# Side-chain replacements in a nanobody against a bacterial glutaredoxin domain-containing protein

Target, a bacterial glutaredoxin domain-containing protein: MVKLLSLCFLCLSVFAEKVELFYLPGCYWCREVDKVIDEMHVHSKIEFHDISKDRDARIRLVTVGGKPQVPCLFVDNKPMYESREIIDWLKTRWK

Starting nanobody, numbered sequentially along the chain: EVQLVESGGGLVQPGGSLRLSCAASRFNFSELIMYWVRQAPGKGLEWVSEINAGGGVTKYPDSVKGRFTISRDNAKNTLYLQMNSLRPEDTAVYYCAADEFIPISSGYRLSEYRGQGTLVTVSS

All structures and outcomes here are computed predictions, plausible but not checked by measurement.

## Y108E

In the binder's CDR3 loop, Y108 rests against target L24 and C27 and shares a backbone hydrogen bond with target V70. How does glutamate fare here?

Prediction: The candidate greatly underperforms its parent, the starting design, in silico. It has no reliable placement on the target, probably because a charge suits this nonpolar patch poorly.

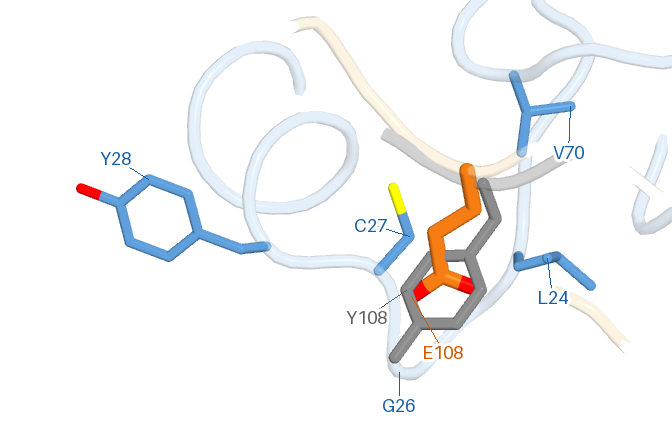
Y108E near target L24, C27 and V70, with the old side chain gray, the new one orange and target residues blue. Here and below, any dashes link polar atoms that lie close in one sampled model; the discussion ignores those that don't recur across predictions.

## F101K and Y108I

Binder F101 touches target L24, I51 and S52. What happens when it becomes lysine and Y108, against target L24 and C27, becomes isoleucine?

Prediction: Predicted affinity falls sharply, and no dependable complex forms. Lysine may be a poor partner for nonpolar L24 and I51, though neither replacement is tested alone.

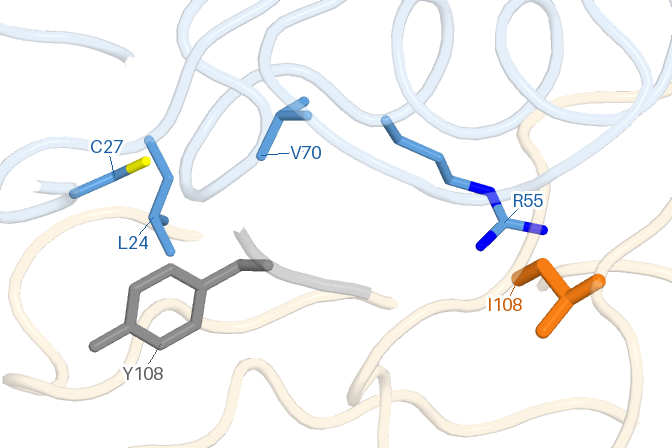
Y108I, laid onto the parent's pose, near target L24, C27 and V70.

## L32S and Y108V

Binder L32, in CDR1, has no lasting target contact, while Y108 covers target L24 and C27. What do serine and valine, respectively, do?

Prediction: The modelled interface improves greatly, and this candidate becomes the parent. S32 also lacks a lasting contact, and V108 keeps the tyrosine's contacts, including the backbone bond to target V70. A compact nonpolar group may fit more easily, but the contacts do not reveal which replacement matters.

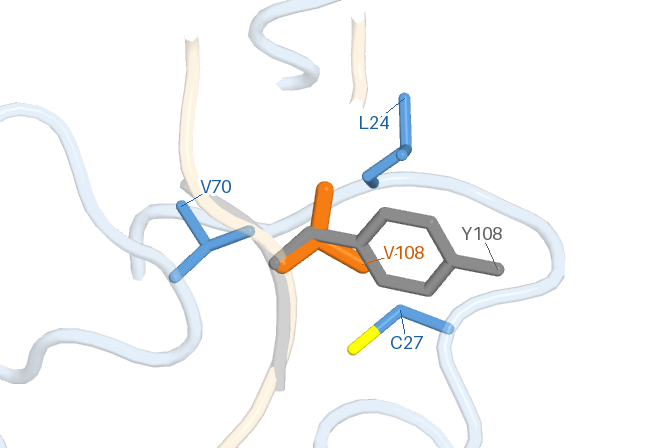
Y108V beside target L24, C27 and V70.

## N52L

In CDR2, binder N52 only grazes target S52. How does leucine compare?

Prediction: Leucine is predicted to boost binding and is carried forward. It lies against target K53, where the hydrocarbon portion of lysine plausibly offers a nonpolar surface.

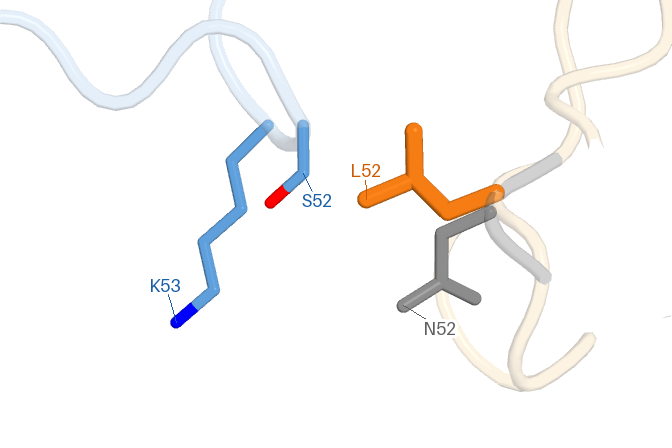
N52L beside target S52 and K53.

## E50L and R109M

Binder E50 leans on target R55 and forms a salt bridge with R58, while binder R109 skims target P68 and Q69. What if both become nonpolar?

Prediction: The modelled interface deteriorates severely, leaving the binder's position uncertain. Losing the acid beside two target arginines is the likelier cause.

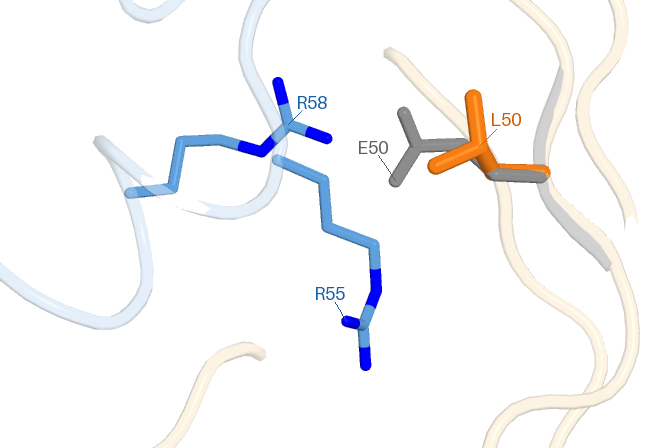
E50L, laid onto the parent's pose, near target R55 and R58.

## I104S and S106R

Binder I104 sits against target Q69, to which binder S106 makes a hydrogen bond. What follows from serine at 104 and arginine at 106?

Prediction: The pair is predicted to diminish binding. S104 has no persistent contact, and R106 forms a salt bridge with target E82 but approaches positively charged K67. Lost packing and charge repulsion may outweigh the new bridge.

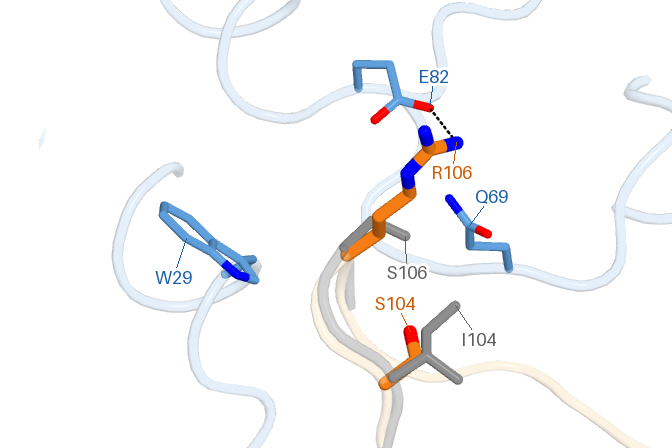
I104S and S106R with target W29, Q69 and E82.

## E50V and F101W

Binder E50 engages target R55 and R58, and binder F101 meets target L24, I51 and S52. How do valine and tryptophan perform in their places?

Prediction: This candidate underperforms by a wide margin in silico. The binder docks differently, with V50 against target V62 and W101 lacking a stable partner. The missing charge, the larger ring or both may dislodge it.

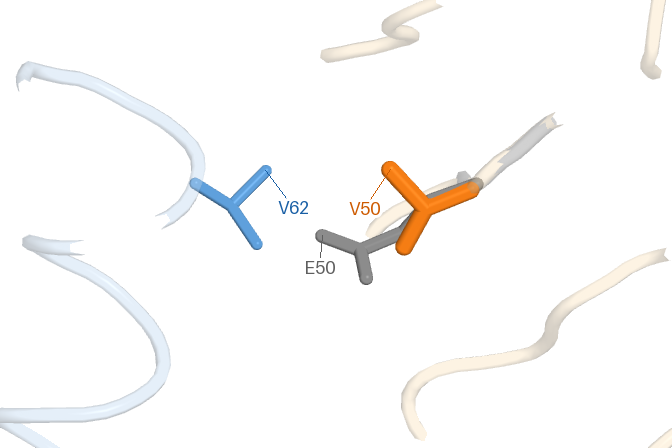
E50V near target V62, with the parent laid onto the candidate's pose.

## L52E and L110N

Binder L52 contacts target K53. Binder L110 nestles against target I51 and R58, with a backbone hydrogen bond to P68. What if both leucines turn polar?

Prediction: Computed affinity falls steeply. E52 hardly reaches K53 despite their opposite charges. N110 keeps the backbone bond and touches P68, but leaves I51 and R58. Lost nonpolar packing at either site could be responsible.

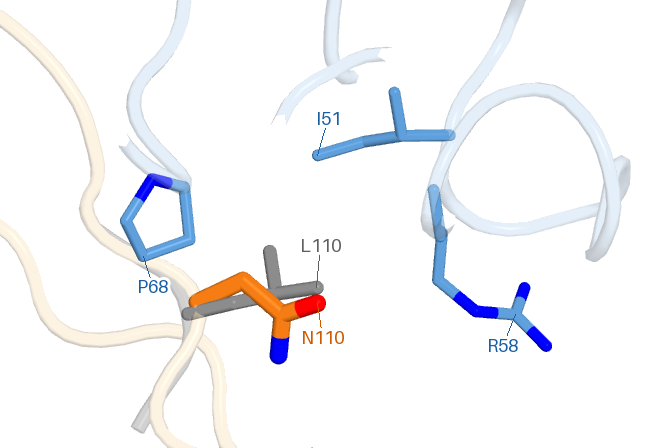
L110N with target I51, R58 and P68.

## I104H

Binder I104 presses against target Q69. What does histidine do there?

Prediction: The modelled interface deteriorates. H104 only brushes Q69, and binder S106 loses its hydrogen bond to that residue. Binder R109 now touches and hydrogen-bonds to Q69, apparently without making up for the looser packing.

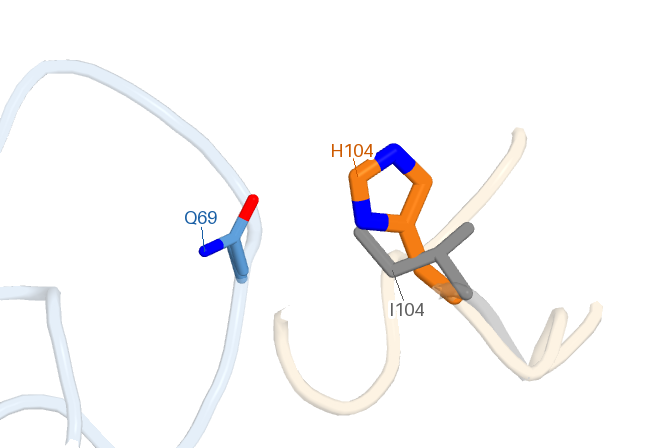
I104H beside target Q69.

## L52Y

Binder L52 lies along target K53. How does tyrosine compare?

Prediction: Tyrosine underperforms leucine in silico. It still touches K53 and hydrogen-bonds to its backbone, but binder K59 loses its own bond to that backbone. The larger side chain may simply displace an existing partner.

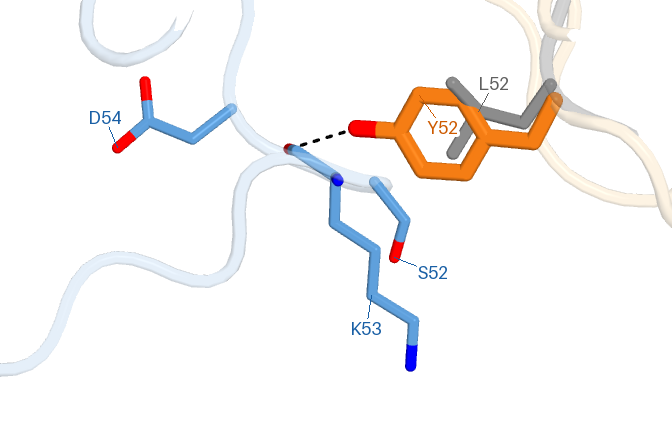
L52Y with target S52, K53 and D54.

## R109V

Binder R109 makes only glancing contact with target P68 and Q69. What is the effect of valine?

Prediction: Predicted affinity holds about level, and the parent stays. V109 settles against Q69 while binder I104 loses that contact, so the changes may cancel.

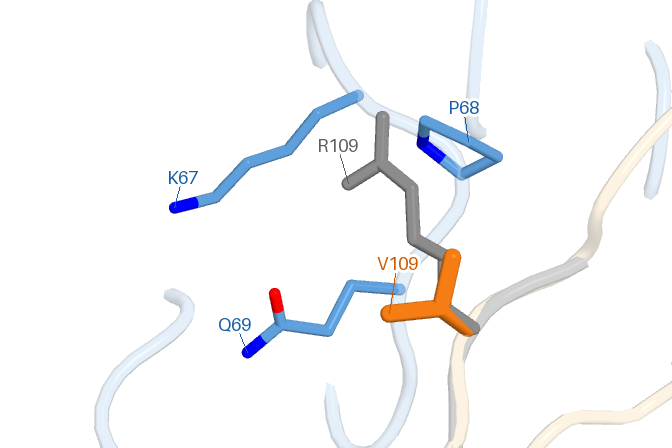
R109V near target K67, P68 and Q69.

## G56S

Binder G56, in CDR2, has no regular contact with the target. What does serine change?

Prediction: The candidate roughly matches the parent in silico and is not kept. S56 is no more engaged with the target than glycine, which probably explains the tie.

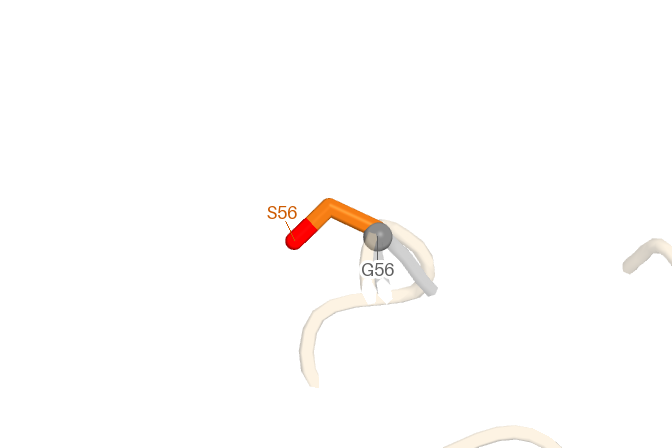
G56S, with no target residue near enough to draw.

## E50D

Binder E50 rests on target R55 and pairs with R58. How does aspartate, with the same charge and one carbon fewer, fare?

Prediction: It is predicted to diminish binding greatly. The salt bridge to R58 survives, but the R55 contact disappears, as does the bond from binder K59 to the backbone of target K53. Side-chain length seems to matter here, beyond charge alone.

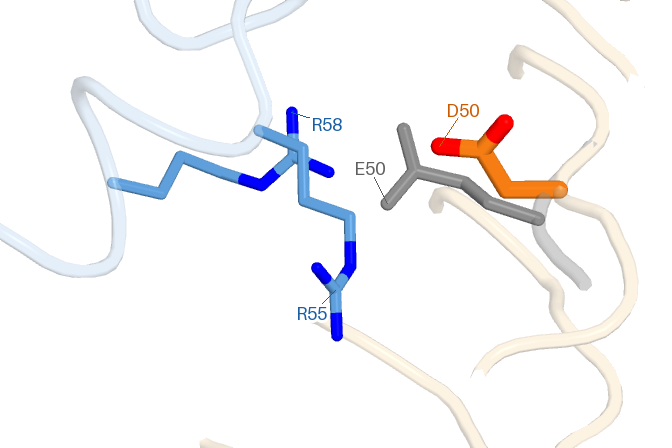
E50D with target R55 and R58.

## G107V and V108R

Binder G107 lightly touches target C27, W29, V70 and P71. Binder V108 contacts target L24 and C27 and the V70 backbone. What happens with valine at 107 and arginine at 108?

Prediction: Expected affinity falls far below the parent's, with no trustworthy docking arrangement. Valine may crowd the space around 107, and arginine, like glutamate earlier, would bring charge to a nonpolar patch.

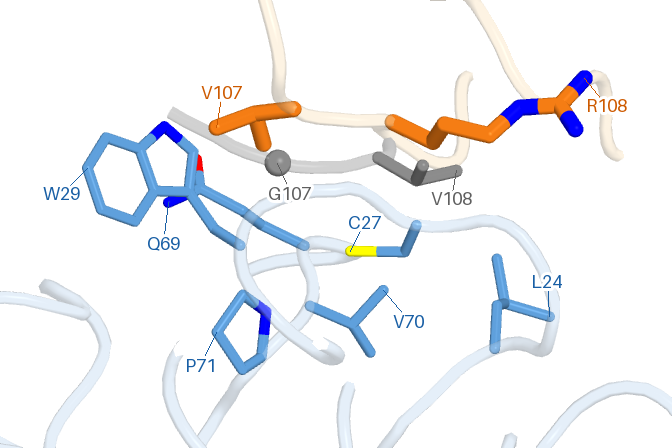
G107V and V108R near target L24, C27, W29, V70 and P71.

## F101I and R109H

Binder F101 spans target L24, I51 and S52, while binder R109 grazes target P68 and Q69. How do isoleucine and histidine compare?

Prediction: The modelled interface deteriorates badly. I101 retains only L24. Binder H109 and L52 settle on target P68 and S52, respectively, but binder K59 loses its bond to target K53, and binder D99 its bridge to target R58. Isoleucine may cover too little of the ring's footprint, though histidine could share the blame.

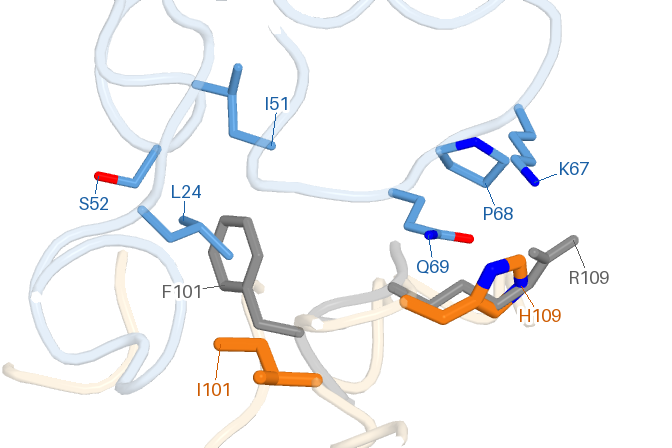
F101I and R109H with target L24, I51, S52, P68 and Q69.

## D99I

In CDR3, binder D99 forms a salt bridge with target R58. What results from isoleucine?

Prediction: Predicted affinity rises, making this candidate the parent. I99 scarcely contacts R58, so the contacts do not explain the gain. With binder E50 already paired to R58, a second acid may cost more to strip of water than it returns.

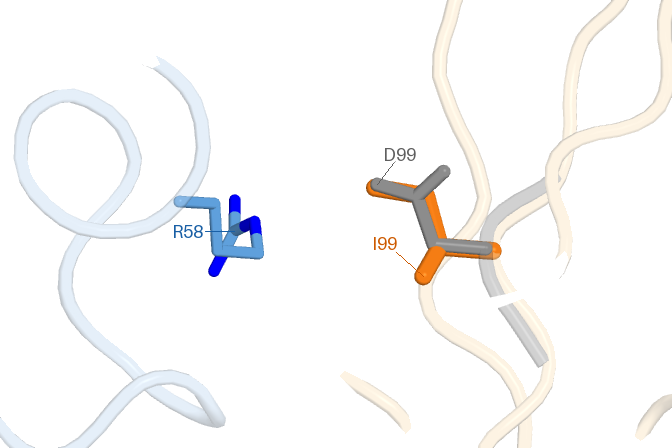
D99I beside target R58.

## I104F

Binder I104 still rests on target Q69. How does phenylalanine fare?

Prediction: Modelled binding is essentially unchanged, so isoleucine stays. F104 maintains the Q69 contact, although binder S106 loses its hydrogen bond there. Histidine also costs that bond, which suggests that packing is what separates the two outcomes.

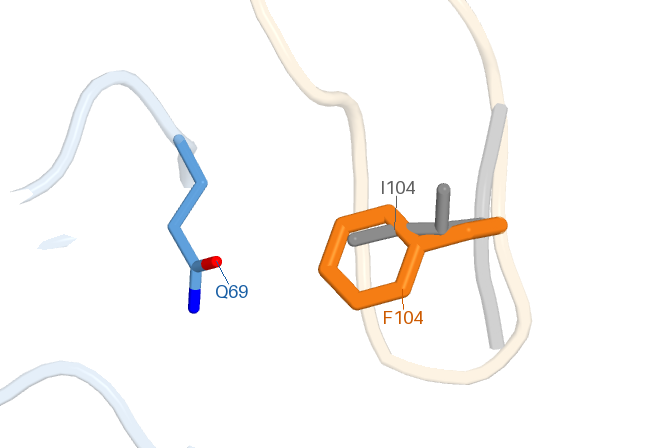
I104F beside target Q69.

## S105D and S106D

Binder S105 hydrogen-bonds through its backbone to target W29, and binder S106 bonds to target Q69. What do two aspartates do?

Prediction: The candidate performs about as well as the parent in silico and is not carried forward. D105 preserves the backbone bond. D106 trades Q69 for contact and hydrogen bonds with target S83, a gain perhaps offset by repulsion from target E82.

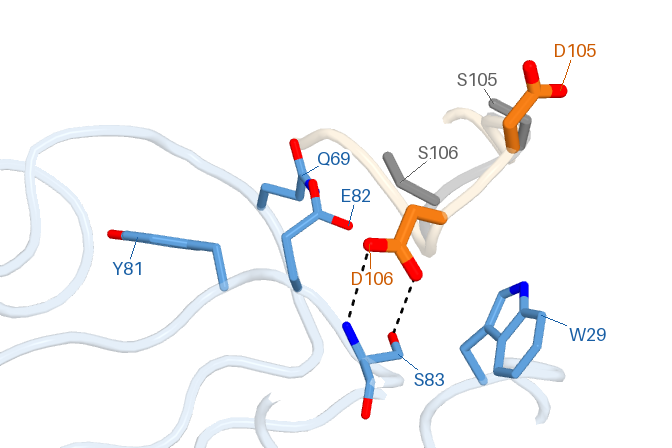
S105D and S106D with target W29, Q69, E82 and S83.

## L32S, N52L, D99I and Y108V together

The highest-ranked design in the series carries these four replacements. It far outperforms the starting nanobody in silico, and its interface is modelled with confidence.

Final sequence: EVQLVESGGGLVQPGGSLRLSCAASRFNFSESIMYWVRQAPGKGLEWVSEILAGGGVTKYPDSVKGRFTISRDNAKNTLYLQMNSLRPEDTAVYYCAAIEFIPISSGVRLSEYRGQGTLVTVSS

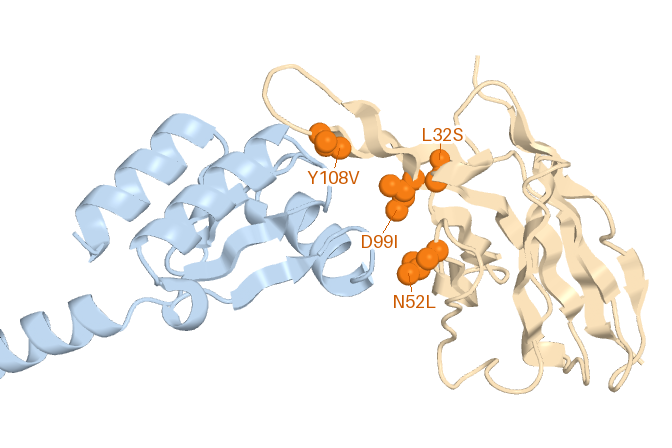
The whole final complex, with the target pale blue, the binder pale orange and the side chains of L32S, N52L, D99I and Y108V as orange spheres.

## What this target wants from a binder

The predictions favor nonpolar CDR3 side chains over target L24, C27 and I51: phenylalanine at binder position 101, a compact residue such as valine at 108, and leucine at 110. These preferences rest mostly on paired replacements. The backbones of binder 105, 108 and 110 add hydrogen bonds to target W29, V70 and P68.

Around target R55 and R58, the predictions favor glutamate at binder 50, with binder I33 and W47 packing nearby, and isoleucine over a second acid at 99. Target K53 is best served by leucine at binder 52 and a hydrogen bond from binder K59. Target Q69 accepts either isoleucine or phenylalanine at binder 104.

Binder positions 56, 105, 106 and 109 tolerate some replacements without predicted gain. The models argue against shortening or removing the acid at 50, charge at 108, tyrosine at 52 and polar residues at 104. Less certainly, they also discourage replacing F101, enlarging G107 or making L110 polar.